Scientist: The target is a DUF1064 domain-containing protein from Sphingomonadales, possibly just one domain of it: MNGHIHDSRKEARRCNDLHILQSAGAIIGLRNQPRYDFHIAGRPVRMGNGQCARVTLDFAYFEIPGERAVAEDVKGRSKLADSRDWPLRRAIFKALYPEIELREIR

The starting nanobody, numbered sequentially, is: QVQLQESGGGLVQPGGSLRLSCIASGRTGRVYIMGWFRQVPGKERTFVSGINWDDDSTYYVNSVKGRFTISRDRAKNTVYLQMNSLKPEDTAVYYCAAFRFSRPGRYWGQGTQVTVSS

Predicted starting complex, target first:
């Protein structure tokens, strides 16, 4: 079955909430499905199939005030985040992007 | 690295207008938002306005909505802040800022003084 209906509704509700926050000026630069390709020392980290290792999260934005960069993953699962790989990708993301606060939204 | 250079500040009377410019140079291809902050001596920098480089969405703090307009010229890597109906409370050093989701995540210009007084 395509992702659980509750998961889709939860993502849709969070998207709506974030747009309200942006309209109110509490966040700026809201983007959906941000992709973060992994590079170490300027070089892409390639998987065995040749693709760059990466993580795709659900949302990213900057908070106002404070200008903190935030990335969100609703339910702890972008669709790949429920995979076996999520703990590793999460750890790598945090190591490579220490200025971005990762939030897992339940 | 991204370098930001502001211009256009000055002294104006209340009700007057100024247009600030900020030219971005260097490795600008990953800039996501450009915008303006302002700082009064002894206080923290606060957000004024921003523009999303991908989709042209604009953001304003409530105190400047309807008076300030942010825009950009993509070909020149330049962002503008048109400031109308200026008030003494708008007096500050205005800093251009660029935000990225990669390291380094934020860049600042040197600032340009705006003074609104009789």
């Amino acid at each position: 079955m395509n992702g659980h209906i509750h998961d889709s509704r939860k993502e849709a509700r969070r998207c709506n909430d974030l747009h309200i926050l942006q309209s109110a000026g509490a966040i700026i630069g809201l983007r959906n499905q941000p992709r973060y390709d992994f590079h170490i020392a300027g070089r892409p980290v390639r998987m065995g199939n040749g693709q760059c290792a990466r993580v795709t999260l659900d949302f990213a934005y900057f908070e106002i005030p404070g200008e903190r960069a935030v990335a969100e993953d609703v339910k702890g699962r972008s669709k790949l985040a429920d995979s076996r790989d999520w703990p590793l990708r999460r750890a790598i993301f945090k190591a490579l992007y220490p200025e971005i606060e990762l939030r897992e939204i339940r | 690295q991204v370098q930001l250079q502001e211009s256009g500040g000055g002294l104006v009377q209340p009700g007057g207008s100024l247009r600030l410019s900020c030219i971005a140079s260097g490795r600008t291809g990953r800039v996501y938002i450009m915008g303006w902050f302002r700082q009064v001596p002894g206080k923290e920098r606060t957000f004024v306005s921003g523009i999303n480089w991908d989709d042209d969405s604009t953001y304003y703090v409530n105190s400047v909505k309807g008076r300030f307009t942010i825009s950009r010229d993509r070909a020149k890597n330049t962002v503008y802040l048109q400031m109308n109906s200026l008030k003494p409370e708008d007096t500050a050093v205005y800093y251009c800022a660029a935000f990225r989701f990669s390291r380094p995540g934020r860049y600042w210009g040197q600032g340009t003084q705006v003074t609104v007084s009789s």

Colleague: Every structure and binding effect here is computed, not measured.

Scientist: Should the binder mutation F101A go into the affinity-maturation round?

Colleague: No, it is predicted to undermine binding. F101, in CDR3, rests against the target's R31, A60, F62 and I100. Alanine probably leaves that largely nonpolar patch uncovered, and the mutant has no reliable pose.

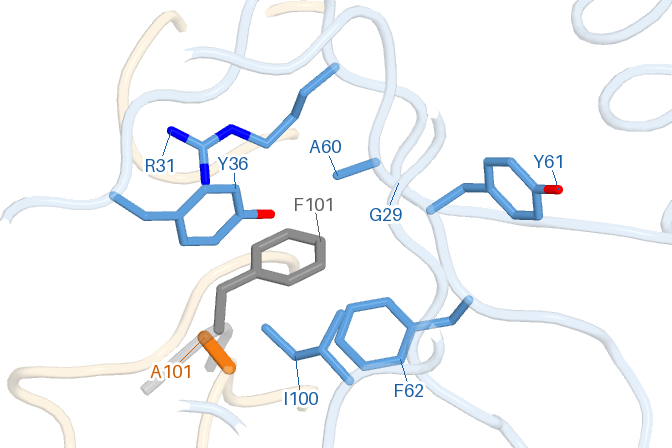
F101A near target G29, R31, Y36, A60, Y61, F62 and I100, with the old side chain gray, the new one orange and target residues blue. Only one of the repeated predictions is pictured each time, with dashes for its possible hydrogen bonds; the text goes by what most predictions agree on, which may be fewer bonds.

Scientist: Does F99G push affinity up or down?

Colleague: Far down, in the prediction. The binder's F99, also in CDR3, lies against target I28, F62 and E67. Glycine removes the ring and may loosen the loop, and the binder's placement becomes uncertain.

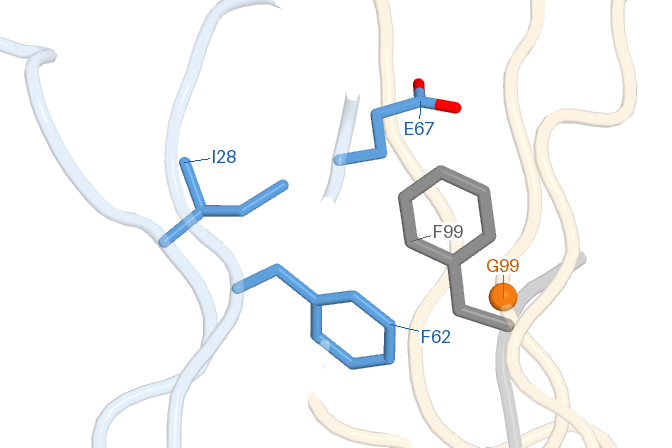
F99G with target I28, F62 and E67.

Scientist: Should I expect Y32R to boost binding?

Colleague: No, expect a decline. Y32, in CDR1, hydrogen-bonds to the backbone of target G29 and leans on G29 and R31. Arginine could bring like charges together near R31, though no dependable pose confirms that.

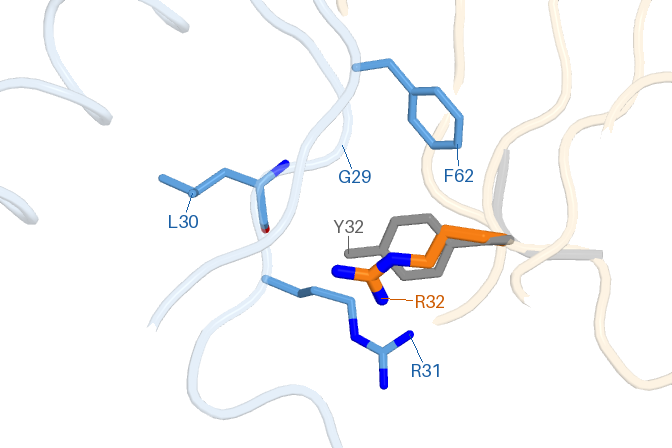
Y32R laid onto the earlier pose, with target G29, L30, R31 and F62.

Scientist: Is F101L an upgrade over the running best?

Colleague: No, it's a predicted downgrade, with no convincing pose. Leucine is hydrophobic but lacks a flat ring, so shape may matter beside target R31 and F62.

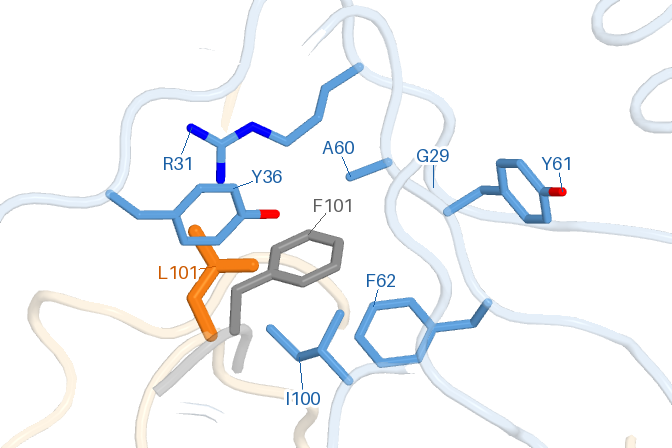
F101L laid onto the earlier pose, with target G29, R31, Y36, A60, Y61, F62 and I100.

Scientist: Does R106L belong in the maturation round?

Colleague: No, modelled binding suffers and the pose is uncertain. R106, in CDR3, only grazes target G66 and E67, so contacts explain little. A positive charge near that glutamate may still help.

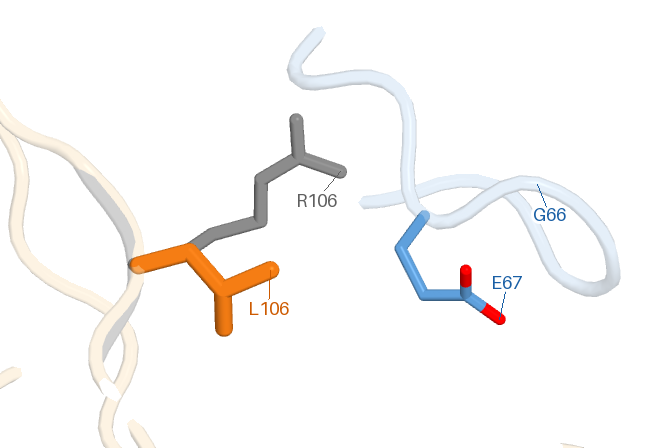
R106L laid onto the earlier pose, with target G66 and E67.

Scientist: Which way do F99K, R103K and R106Q together move affinity?

Colleague: Sharply down, as computed, leaving no trustworthy pose. They swap the ring beside target I28 and F62 for a charge, neutralize the side chain near target E67, and alter R103, which has no stable contact. I suspect F99K, but the effects can't be separated.

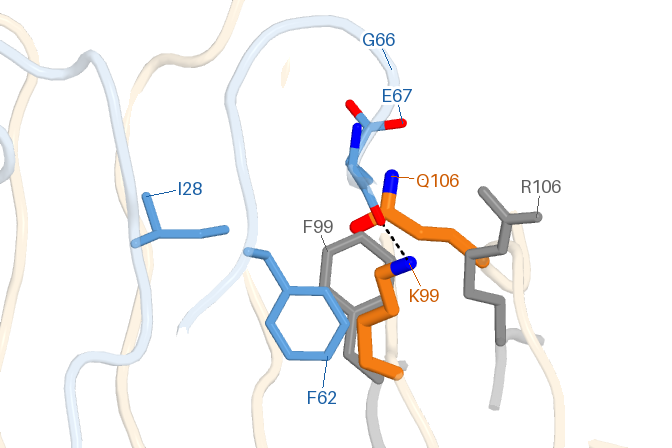
F99K and R106Q with target I28, F62, G66 and E67.

Scientist: Is a boost likely from F99A?

Colleague: No, a decline is predicted, though milder than with glycine, and the pose is unresolved. A methyl group presumably can't span target I28 and F62 as the ring does.

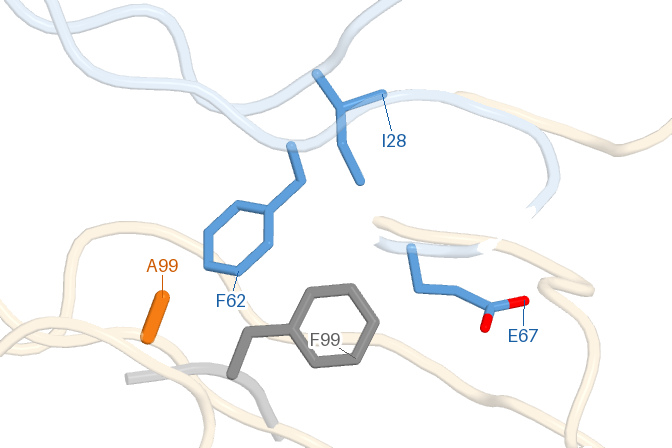
F99A with target I28, F62 and E67.

Scientist: Would F101V improve on the running best?

Colleague: No, it's a computed step down, without a credible pose. Like alanine and leucine, valine probably covers too little of the patch around target F62.

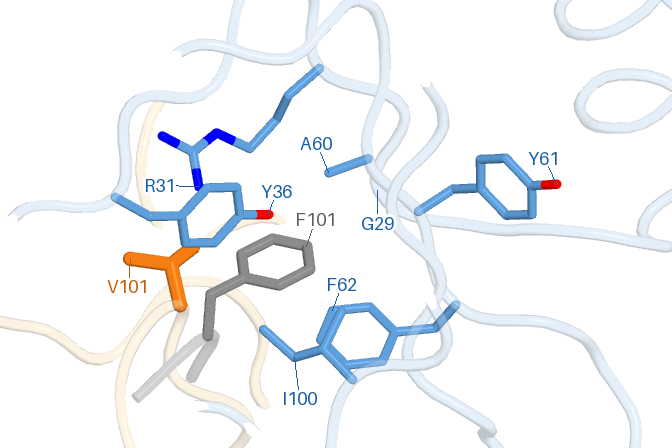
F101V with target G29, R31, Y36, A60, Y61, F62 and I100.

Scientist: Should Y32K go forward?

Colleague: No, it is expected to weaken binding, and no clear pose emerges. Lysine, like arginine, replaces the tyrosine with a long, positive side chain near target R31.

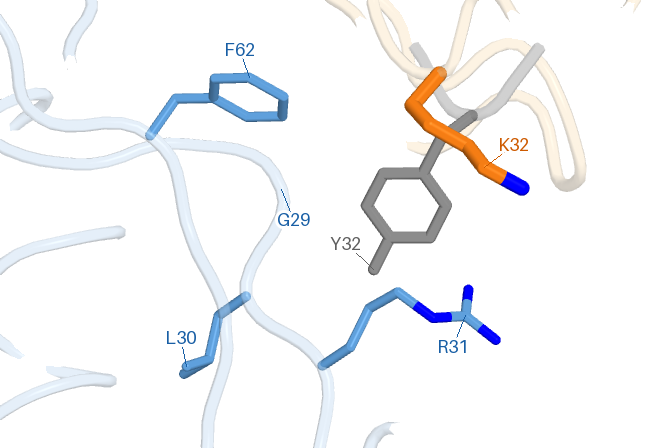
Y32K with target G29, L30, R31 and F62.

Scientist: What's your opinion on Y32G: affinity up or down?

Colleague: Up, by prediction, making it the running best. Glycine gives up the tyrosine's contacts with target G29 and R31, and the pose shifts: binder R103 gains target Y97, while binder F101 leaves target A60. The tyrosine is evidently dispensable. Glycine may let the binder resettle, whereas arginine and lysine bring bulk and an unwelcome charge.

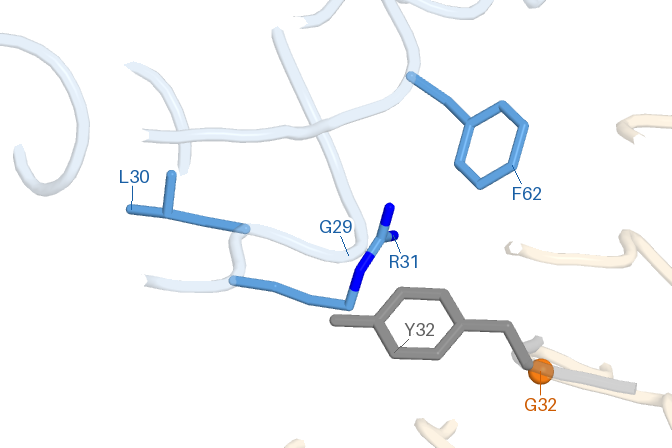
Y32G with target G29, L30, R31 and F62.

Scientist: Should I expect S102Q, P104G and R106K together to boost binding?

Colleague: Yes, a boost is predicted, and all three CDR3 mutations join the running best. Serine scarcely reaches the target, whereas Q102 hydrogen-bonds to the backbone of target R35 and touches Y36. G104 trades proline's contacts with target F62, A69, E99 and I100 for a backbone hydrogen bond to E99. K106 stays against target E67, replacing arginine's salt bridge with a hydrogen bond to that residue's backbone. Binder R103 loses its bond to the backbone of target L96. The new hydrogen bonds may outweigh the losses, but no single mutation can take the credit.

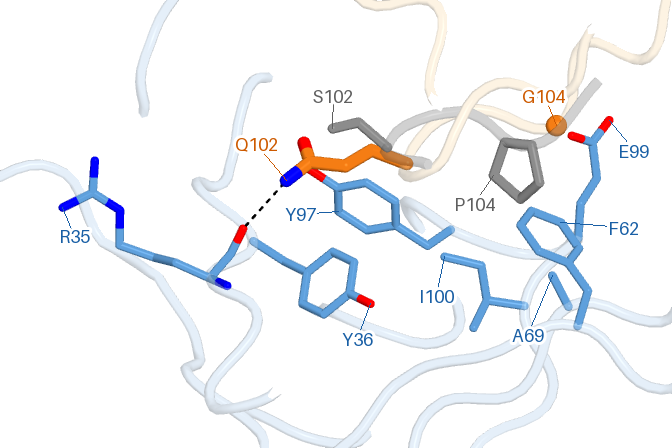
S102Q and P104G with target R35, Y36, F62, A69, Y97, E99 and I100.

Scientist: Is F101A an upgrade on this running best?

Colleague: No, it's a large predicted downgrade. Alanine still touches target R31 and adds a backbone hydrogen bond to it, but loses F62. Binder R103 also regains its bond to target L96 and forms a salt bridge with target E99. Those polar gains apparently can't replace the ring against F62.

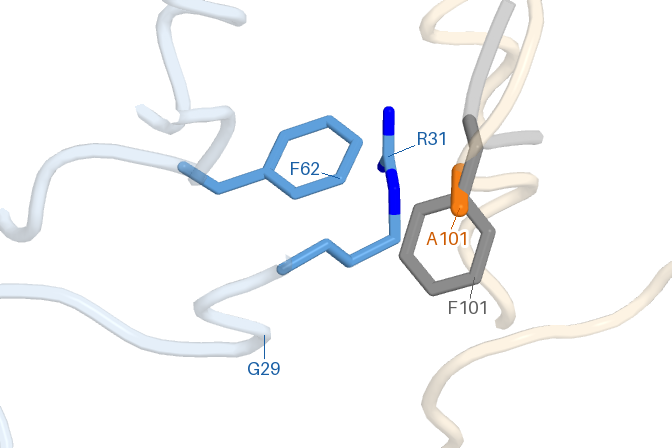
F101A with target G29, R31 and F62.

Scientist: Should F99G, F101M and R103Y enter the round together?

Colleague: No, predicted binding falls steeply and the pose becomes unreliable. Both rings against target F62 disappear, as does the positive charge that brushes target H39, L96, Y97 and E99. Losing the rings fits the earlier mutants, though no mutation is isolated here.

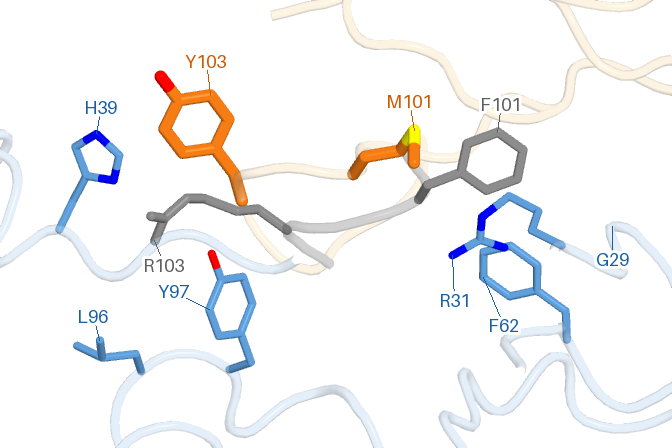
F101M and R103Y laid onto the earlier pose, with target G29, R31, H39, F62, L96 and Y97.

Scientist: Do Y59E, F99Y and G104D together raise or lower affinity?

Colleague: They lower it greatly in the prediction, with no settled pose. Y59, in CDR2, lies on target Q22 and I28 and hydrogen-bonds to the G29 backbone, a fit glutamate may not reproduce. F99Y adds a hydroxyl near target F62 and E67, and G104D puts an acid beside target E99. Any of them could be responsible.

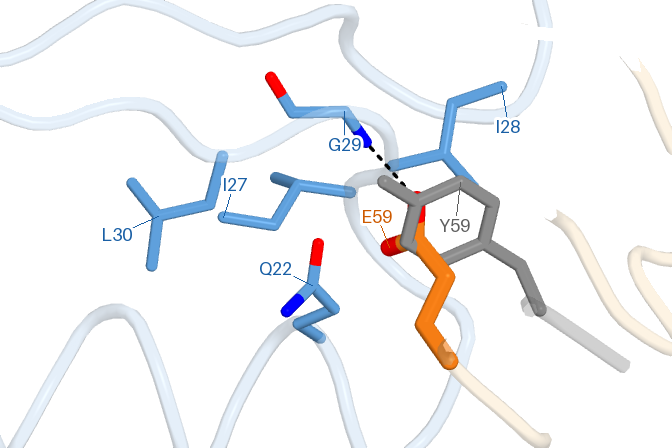
Y59E with target Q22, I27, I28, G29 and L30.

Scientist: Can I expect a boost from G105R?

Colleague: Yes, a boost is expected, and it becomes the running best. This CDR3 glycine hardly meets target E99, whereas arginine lies against it and forms a salt bridge, the likely source of the gain. Binder F99 also recovers target I28 and binder R103 bonds to the target's L96 backbone again, while binder Q102 slips off target Y36.

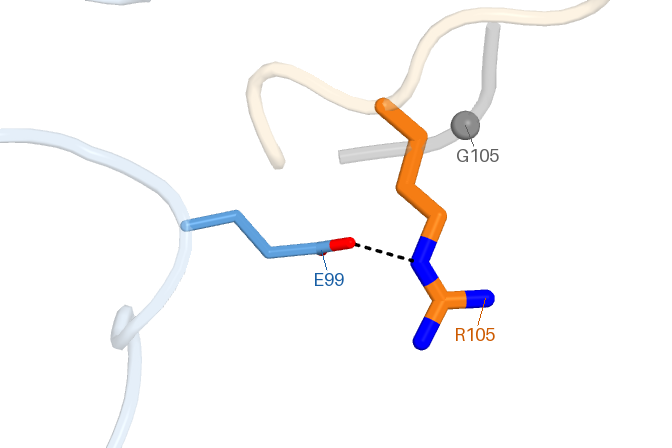
G105R with target E99.

Scientist: Is the binder's R100E an upgrade over the running best?

Colleague: Yes, it's a predicted upgrade, and it is kept. Either side chain at this CDR3 position only skims target F62, and binder I33 loses its contact with target G29. The contacts don't explain the gain.

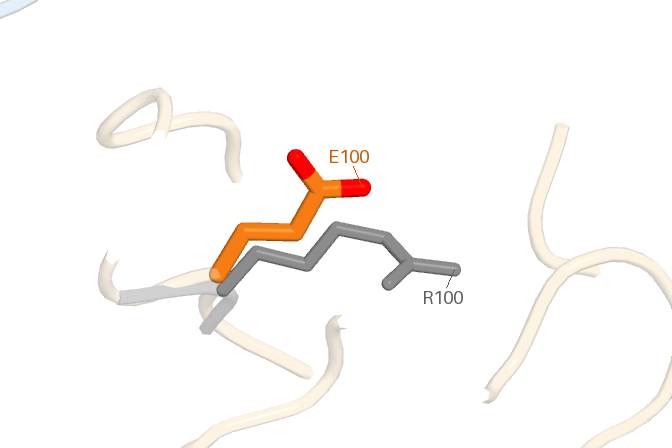
R100E, with no target residue close enough to be drawn.

Scientist: Which design is best overall?

Colleague: That mutant, carrying Y32G, R100E, S102Q, P104G, G105R and R106K. It is predicted to bind far better than the start, with a confidently modelled interface. Its sequence is: QVQLQESGGGLVQPGGSLRLSCIASGRTGRVGIMGWFRQVPGKERTFVSGINWDDDSTYYVNSVKGRFTISRDRAKNTVYLQMNSLKPEDTAVYYCAAFEFQRGRKYWGQGTQVTVSS

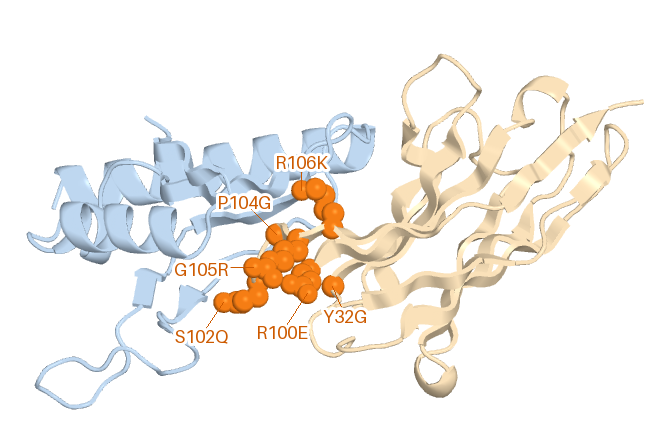
The final complex, with the target pale blue, the binder pale orange and side chains that differ from the start as orange spheres.

Scientist: What does this target want from a binder?

Colleague: The predictions favor a hydrophobic core with polar contacts around it. Phenylalanines at binder positions 99 and 101 cover target F62 and the nearby I28 and R31. Binder I33, F47 and Y59 also meet target I28, and binder F37 meets target E67, though none of these four is varied alone.

Around that core, the predictions favor arginine at binder 105 to pair with target E99, and a positive side chain at 106 near target E67. Binder Q102 and R103 supply hydrogen bonds to the target backbone, with support only from combined mutations and modelled contacts. Glycine is favored at binder 32, as is glutamate at 100, for unclear reasons.

They argue against shrinking either phenylalanine or making it aliphatic, against a positive charge at binder 32, and against leucine at 106.